# Side-chain changes in a minibinder against a DUF5666 domain-containing protein

The target is a DUF5666 domain-containing protein.

Target sequence: MASAPKAFYRAALPTALTAVYTVPAAGQAVITNIVATNSATTSASVTVRLGGVPLLANVGIAPHGVLTLDVRQVLNAGDKIEVQGNAAQALTHISGVEVS

Starting binder sequence: SLRRAAEELLERSESVLVRDPEGIIGRVFRAVAKQTLAFFLAGDFATARRNFDSLLSMGEGVSPETKERFREELRRLIREAQQ

Structure prediction before any mutation:
């Protein structure tokens, strides 16, 4: 069994709900941190689903605002991280550990 | 004040909607509530209402009637802010 730190996502959010990571067969992942930053002058929105279940559901982030979550969400083999934003993108970081 | 009234609404809604305030739902609730307050104070009431609906959705096992009461309290504060 090996574990490695991993940046599961680090980008602007797509406008359609998109799977950006799928846990490999016989593996696991632990999500430890989510940060969404809105450097724009308009509101942004953020959706994050883990294993098909919303963690953040179309949440608005204020102009120049930051949303930070420290978590320990386990994902099992085949589970997905799904993300979605709106046109006013929140740049989003999803970090943790991949276990194989 | 309107700020304090909005803060009190968010605090009361957390106490009713979140069973374990130290768990993941409590942490998410407070992060979203902070954004909700920011939008309310900035006068972006549509986004404040949308965020508040997201907060209400976290209340597993809470009746639709209780959620509607909280929603109406926010509407009242928004009307007061628009005077």
């Amino acid at each position: 069994m090996a574990s490695a730190p991993k940046a599961f996502y680090r980008a602007a959010l797509p406008t359609a709900l998109t799977a950006v990571y799928t846990v490999p067969a016989a593996g696991q992942a632990v999500i430890t941190n989510i940060v969404a930053t809105n450097s724009a002058t308009t509101s942004a929105s953020v959706t994050v689903r883990l294993g098909g279940v919303p963690l953040l559901a179309n949440v608005g982030i204020a102009p120049h605002g930051v949303l930070t979550l420290d978590v320990r969400q386990v994902l099992n083999a085949g589970d997905k991280i799904e993300v979605q934003g709106n046109a006013a993108q929140a740049l989003t970081h999803i970090s943790g550990v991949e276990v194989s | 004040s309107l700020r304090r009234a909005a803060e009190e609404l968010l605090e009361r809604s957390e106490s009713v909607l979140v069973r374990d305030p130290e768990g993941i739902i409590g942490r998410v609730f407070r992060a979203v509530a902070k954004q909700t307050l920011a939008f309310f104070l900035a006068g972006d009431f549509a986004t404040a209402r949308r965020n508040f609906d997201s907060l209400l959705s976290m209340g597993e096992g809470v009746s639709p009637e209780t959620k509607e009461r909280f929603r109406e309290e926010l509407r009242r504060l928004i009307r007061e802010a628009q005077q």

All structures here are predicted, and the binding outcomes are computed from them rather than measured.

## Contacts with the target backbone around Gly60

The first variant carries Asn51Tyr, in binder helix 3, and is predicted to bind far worse than the starting design. Asn51 rests against target Gly60 and hydrogen-bonds to its backbone, whereas the tyrosine variant has no reliable placement on the target. A bulky ring probably cannot reproduce the close polar contact of a small amide. The start remains the incumbent, the best design so far.

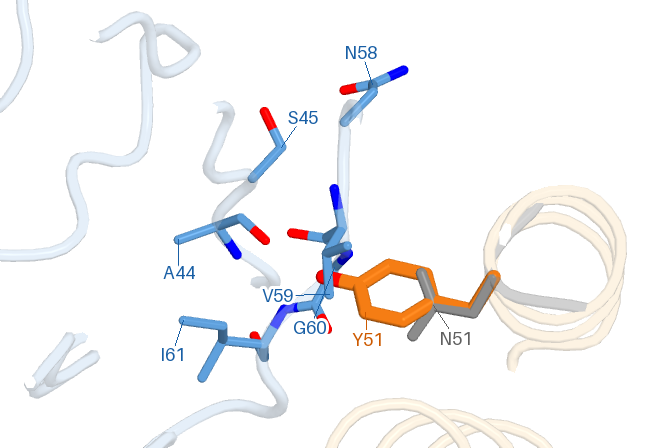
Asn51Tyr is overlaid on the earlier pose, with the old side chain gray, the new one orange, and target residues including Val59 and Gly60 blue. Only one of the repeated predictions is pictured each time, with dashes for its possible hydrogen bonds; a bond that most other predictions lack is treated as absent in the text.

Combining Gln35Trp in helix 2 with Arg50Ser and Ser54Val in helix 3 gives a much poorer predicted binder. In the incumbent, Gln35 lies against target Ile61 and hydrogen-bonds to the backbone of Ala62 and Val66, Arg50 bonds to the backbone of target Asn58, and Ser54 only grazes the surface. The variant finds no convincing binding mode. Lost backbone bonds are a plausible cause, though no single change can be blamed.

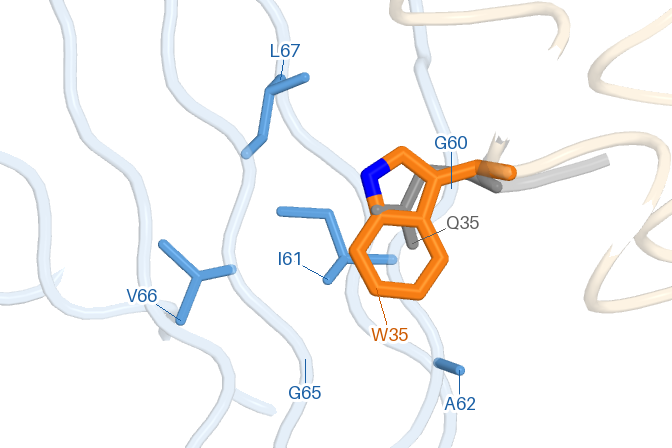
Gln35Trp is shown with target Ile61, Ala62, Val66 and Leu67.

## Helix 2 and the target surface from Gln73 to Ala62

With Ile24Val, in helix 2, predicted affinity increases sharply. Isoleucine contacts target Leu55, Val71 and Gln73, while valine, one carbon smaller, keeps only Gln73. It may let the helix settle more comfortably, but the contacts alone do not explain the gain. This variant becomes the incumbent, and Val24 is carried forward.

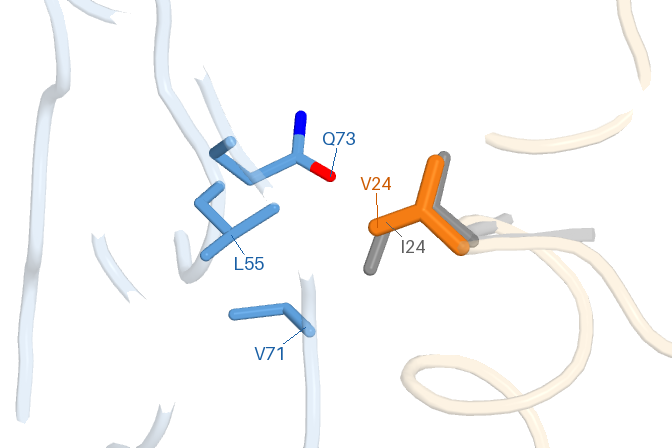
Ile24Val appears beside target Leu55, Val71 and Gln73.

A variant with Ala31Ser, Gln35Leu and Phe39Glu, all in helix 2, is expected to be a far weaker binder than the incumbent. Ala31 ordinarily meets target Leu67 and Leu69, and Phe39 covers target Ser43 and Gly60 through Ala62. The changes make both nonpolar side chains polar and remove the hydrogen-bonding amide of Gln35. Any of these could explain why the modelled complex becomes unreliable.

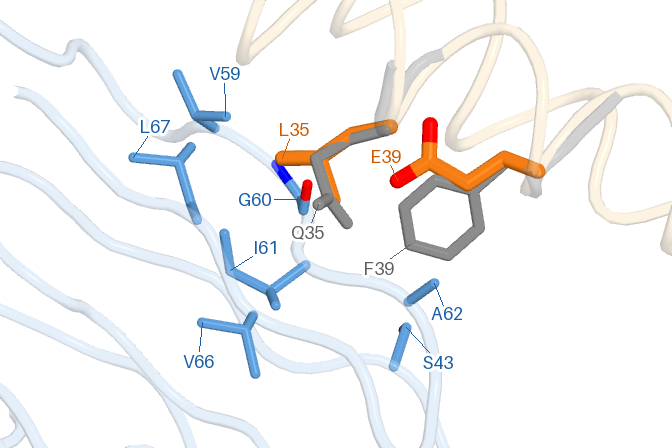
Gln35Leu and Phe39Glu are overlaid on the earlier pose near target Ser43, Ile61 and Ala62.

## The Asn58 loop and the Leu55 patch of the target

Leu41Val, Arg50Asn and Arg69Glu together are inferior by the score. Binder positions 41 and 69, in helices 2 and 4, make no lasting target contact before or after. Asn50 keeps the hydrogen bond to the backbone of target Asn58 but loses the packing that arginine provides there. That loss may matter, although indirect effects of the other changes cannot be excluded.

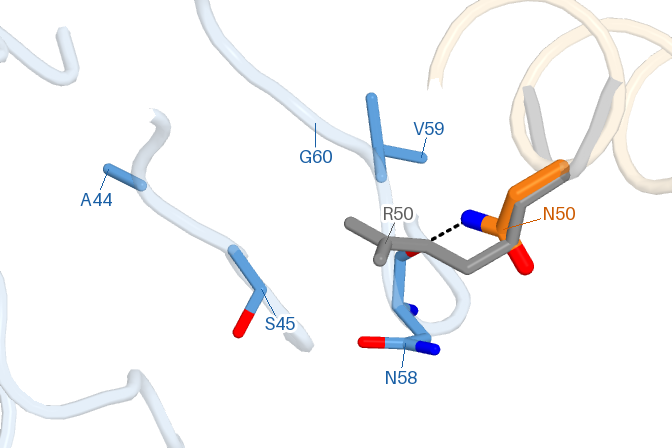
Arg50Asn is shown with target Ser45, Asn58 and Val59.

Val24His lowers predicted affinity steeply. Histidine retains the contact with target Gln73 and adds Val71, but farther along the helix, binder Ala31 loses target Leu67. The rigid, polar ring may shift helix 2 at the expense of a useful hydrophobic contact. Val24 stays.

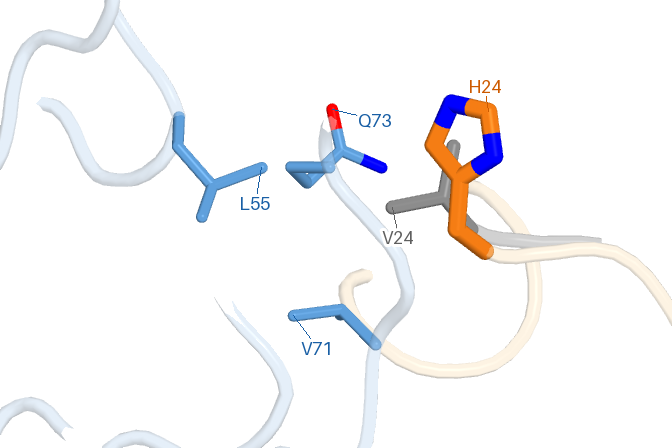
Val24His appears among target Leu55, Val71 and Gln73.

The combination of Val24Ile, Arg27Ser and Asn51Gln is predicted to bind about as well as the incumbent. Ile24 regains target Leu55 and Val71, while Ser27, in helix 2, lacks arginine's hydrogen bond to the backbone of target Asp70. Gln51 preserves the backbone bond to target Gly60, suggesting that a longer amide can serve there. Elsewhere, binder Gln35 gains target Gly60, while binder Val28 and Ala31 lose target Leu55 and Leu67, respectively. Since isoleucine alone is far inferior to valine by the score, the changes seem to compensate for one another. None is kept.

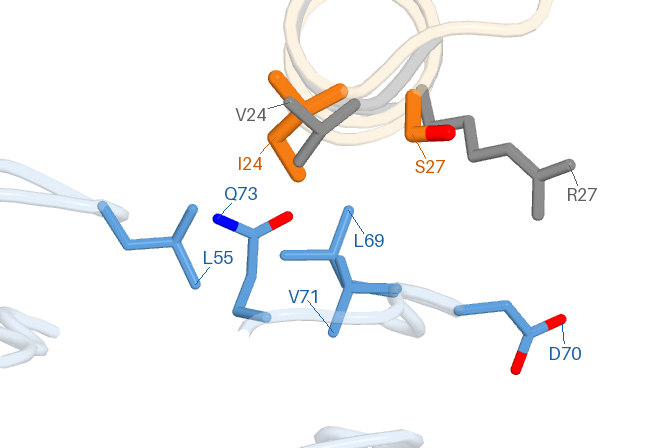
Val24Ile and Arg27Ser are shown with target Leu55, Asp70, Val71 and Gln73.

Arg50Gln on its own makes a much poorer predicted binder. Glutamine keeps both the packing and the backbone bond at target Asn58, and adds a hydrogen bond to target Ser45. Binder Ser54 also gains a bond to the backbone of target Ala57, while binder Ala31 loses target Leu67. These contacts do not readily explain so large a drop, and they show that extra hydrogen bonds need not improve a prediction.

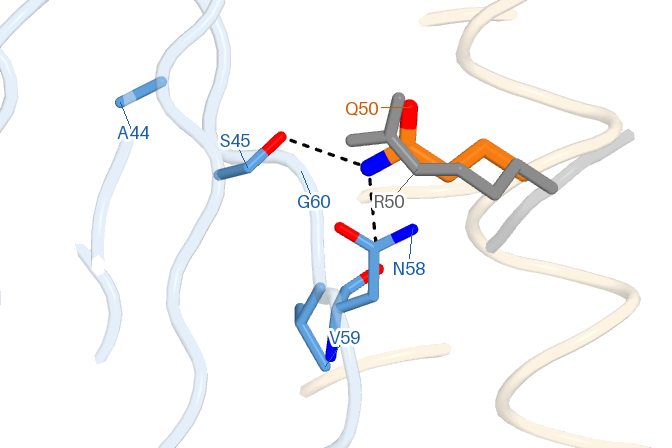
Arg50Gln appears beside target Ser45, Asn58 and Gly60.

## The target's Ser43 loop and Leu67 strand

Val24Leu, Phe39Ile and Asp44Leu jointly give a variant that is far inferior by the score. In the incumbent, Val24 touches target Gln73, Phe39 spreads over the region around target Gly60, and Asp44, in a binder loop, brushes target Ser43. The variant cannot be placed with confidence. A side chain branched near the backbone at 39, or a greasy one in the loop, might fit badly, but the effects cannot be separated.

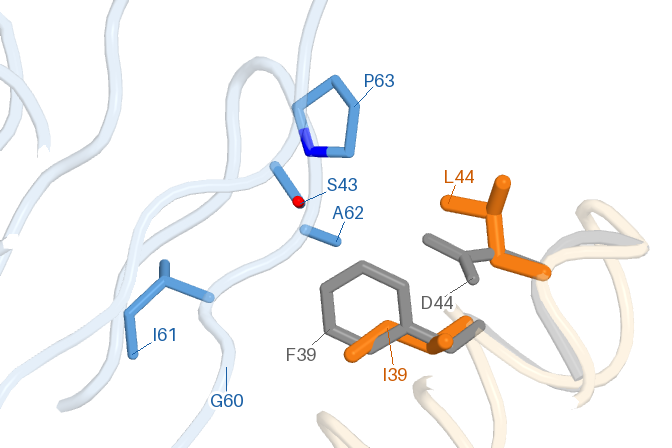
Phe39Ile and Asp44Leu are overlaid on the earlier pose near target Ser43, Gly60 and Ala62.

With Ala31Phe, Gln35Ile and Asn51Phe, the design is expected to be a much weaker binder. A large ring replaces the methyl group facing target Leu67 and Leu69, and neither Ile35 nor Phe51 has a side chain able to bond to the target backbone at Ala62, Val66 or Gly60. No dependable complex emerges, plausibly because crowding and lost hydrogen bonds act together.

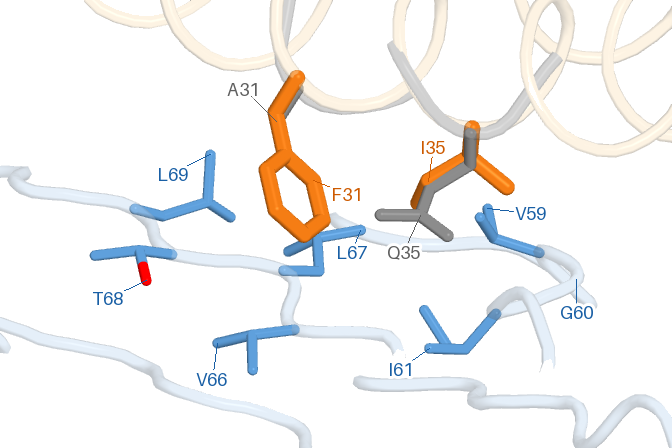
Ala31Phe and Gln35Ile are overlaid on the earlier pose near target Ile61, Leu67 and Leu69.

Phe39Leu is predicted to bind far better than the incumbent. Leucine stays against target Gly60 and Ala62 while giving up Ser43 and Ile61, and binder Asp44 now hydrogen-bonds to target Ser43. A reasonable inference is that the smaller side chain preserves useful nonpolar cover and frees the serine hydroxyl for a polar partner. Leu39 joins Val24 in the new incumbent.

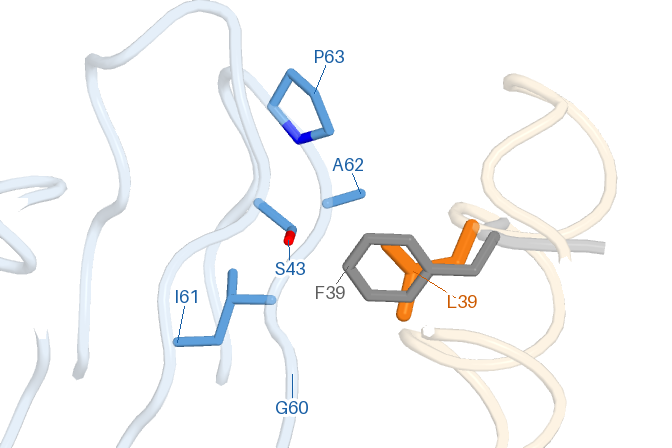
Phe39Leu is shown with target Ser43, Gly60, Ile61 and Ala62.

Predicted affinity decreases greatly when Arg27Met, Val28Glu and Ala31Lys are combined in helix 2. Met27 loses the backbone bond to target Asp70. Val28 had nestled against target Leu55 and Leu69, but glutamate only skims Leu55. Lys31 trades target Leu67 for Leu69 and a backbone bond to Thr68. Binder Val24 also loses target Gln73, though Arg50 gains a bond to target Ser45. Placing charges against this leucine-rich surface probably costs more than the new bonds return.

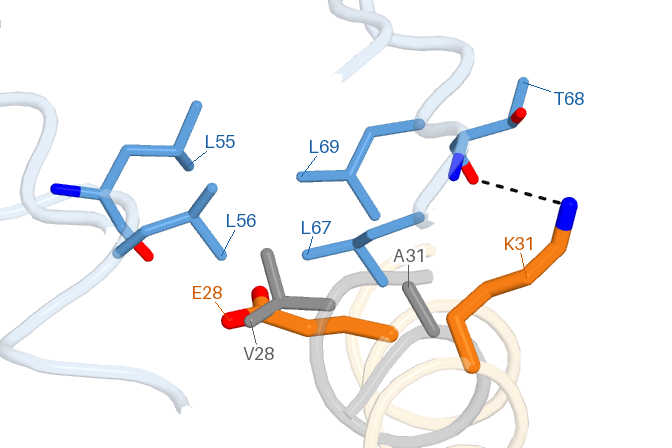
Ala31Lys and Val28Glu appear with target Leu55, Leu67, Thr68 and Leu69.

Arg27Tyr yields a far poorer predicted binder. Arginine reaches the backbone of target Asp70 with a hydrogen bond, whereas tyrosine makes only glancing contact with Leu69 and Asp70. Losing that bond, and a positive charge near an acidic residue, may contribute. However, serine also loses both in the earlier combination that comes out even, so a poor fit of the ring may matter too.

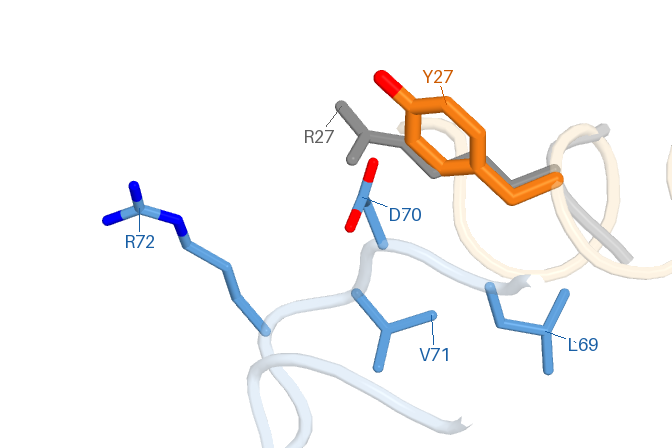
Arg27Tyr is shown beside target Leu69, Asp70 and Val71.

## Helix 3 opposite target Gly60 and Ser43

The Asn51Lys variant is predicted to bind much worse. Asparagine fits against target Gly60 and bonds to its backbone, but with lysine the binder's position becomes uncertain. Taken with the tyrosine and glutamine variants, this suggests that the site suits a neutral amide and has little tolerance for a ring or a long, charged chain.

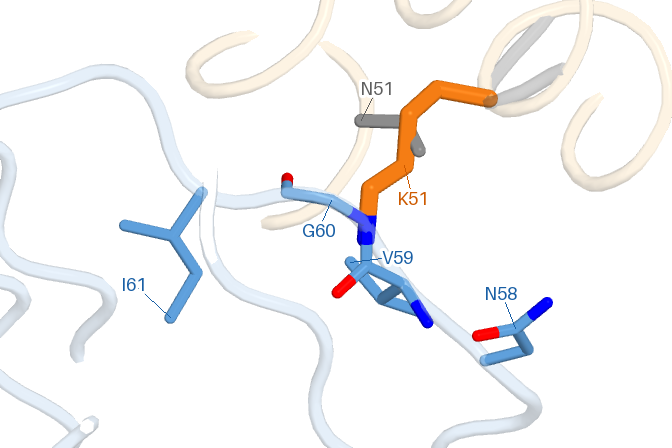
Asn51Lys is overlaid on the earlier pose near target Asn58, Val59, Gly60 and Ile61.

Thr47His, in helix 3, leaves predicted affinity essentially unchanged. Threonine scarcely reaches target Ser43 and Gly60, while histidine settles against Ser43, and binder Arg50 gains a hydrogen bond to target Ser45. These polar contacts may do little more than replace interactions with water. The incumbent keeps Thr47.

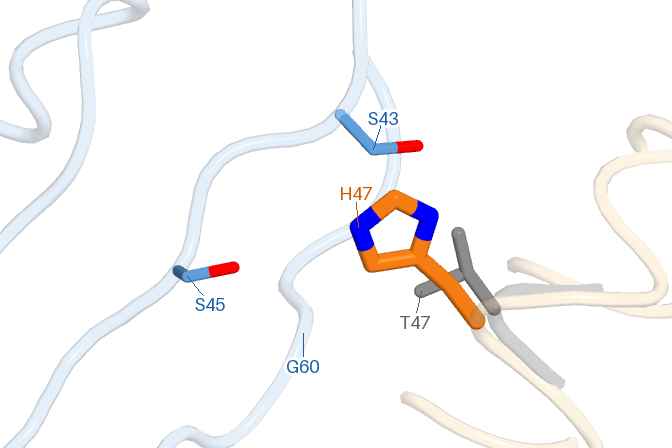
Thr47His appears with target Ser43, Ser45 and Gly60.

## The hydrophobic face of the target strands

Ala31Val is about level with the incumbent by the score. Alanine touches target Leu67 in this background, and valine reaches both Leu67 and Leu69. There appears to be room for a slightly larger nonpolar group, with no evident reward for filling it. Ala31 is retained.

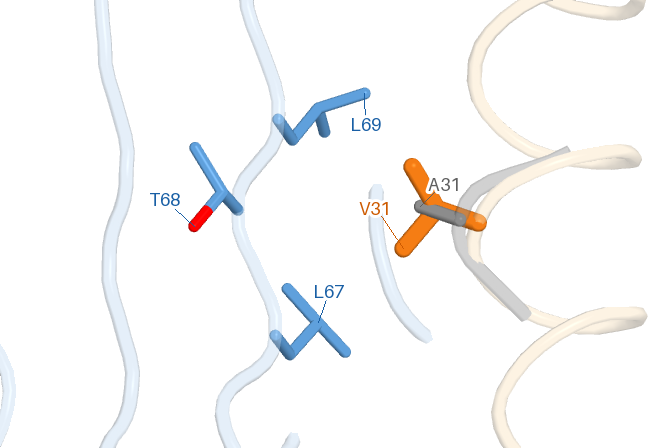
Ala31Val is shown against target Leu67, Thr68 and Leu69.

With Val24Lys, the design is expected to be a comparable binder. Lysine keeps the contact with target Gln73 and adds Leu55. Its flexible carbon chain may lie along the surface with the charge left in solvent, an option that histidine and isoleucine lack. Size alone evidently does not govern this position, and the incumbent stands.

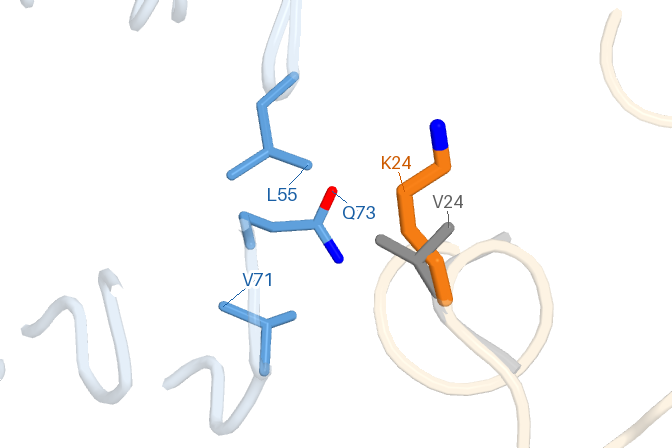
Val24Lys appears beside target Leu55, Val71 and Gln73.

Phe52Leu, Ser54Phe and Met58Leu, all in helix 3, produce a better predicted binder. Ser54 hardly meets target Ala57, whereas phenylalanine lies against Leu56, Ala57 and Val59. Binder positions 52 and 58 have no persistent target contact in either design. Covering this nonpolar patch with a ring is the likeliest source of the gain, but the leucines could contribute through the binder's own packing, and no variant isolates Phe54. All three changes are kept.

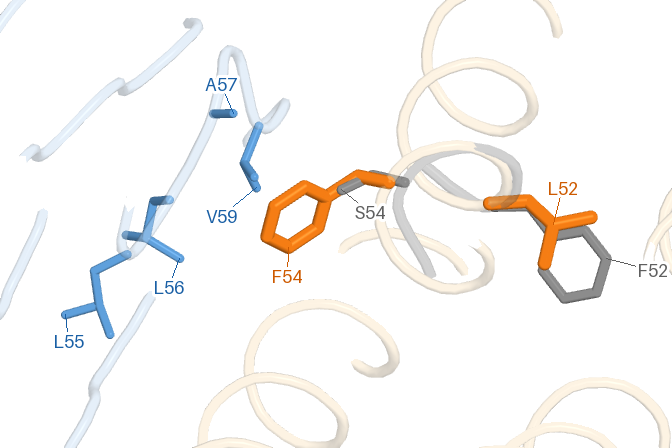
Ser54Phe and Phe52Leu are shown with target Leu55, Leu56, Ala57 and Val59.

## The whole interface

The best design overall carries Ile24Val, Phe39Leu, Phe52Leu, Ser54Phe and Met58Leu. It is predicted to bind far better than the start, and its interface is modelled with confidence.

Final binder sequence: SLRRAAEELLERSESVLVRDPEGVIGRVFRAVAKQTLALFLAGDFATARRNLDFLLSLGEGVSPETKERFREELRRLIREAQQ

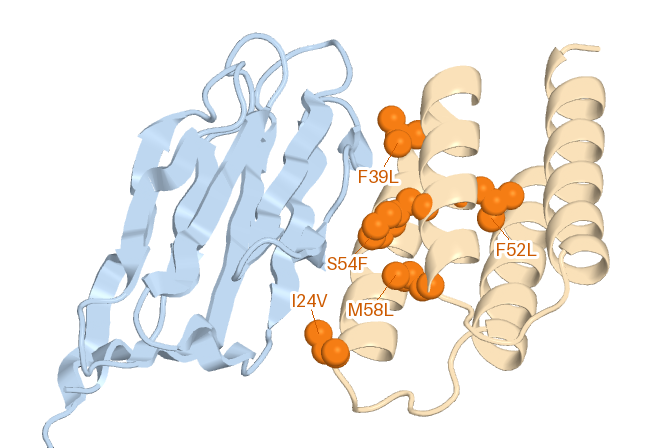
The final complex is shown with the target pale blue, the binder pale orange, and side chains that differ from the start as orange spheres.

The predictions favor a binder that hydrogen-bonds to the target's exposed backbone while covering its nonpolar strands. Binder Arg27 bonds to target Asp70, Gln35 to target Ala62 and Val66, Arg50 to target Asn58, and Asn51 to target Gly60. Single changes support keeping the arginines and the amide at 51, while the case for Gln35 rests on its contacts and on combined changes.

For packing, the predictions favor modest nonpolar side chains along binder helix 2: valine at 24, 28 and 32, alanine or valine at 31, and leucine at 39, which appears to let Asp44 reach target Ser43. Lysine is also tolerated at 24, and alternatives to Val32 are untested. On helix 3, phenylalanine at 54 is favored in the company of Leu52 and Leu58.

The changes to avoid in the binder are histidine at 24, tyrosine at 27, glutamine at 50, and tyrosine or lysine at 51. Less directly, the combined changes argue against charges at 28, 31 and 39, and against replacing the amide at 35 with a hydrophobic group. Added contacts alone are a poor guide, since the largest predicted gains come from making a side chain smaller.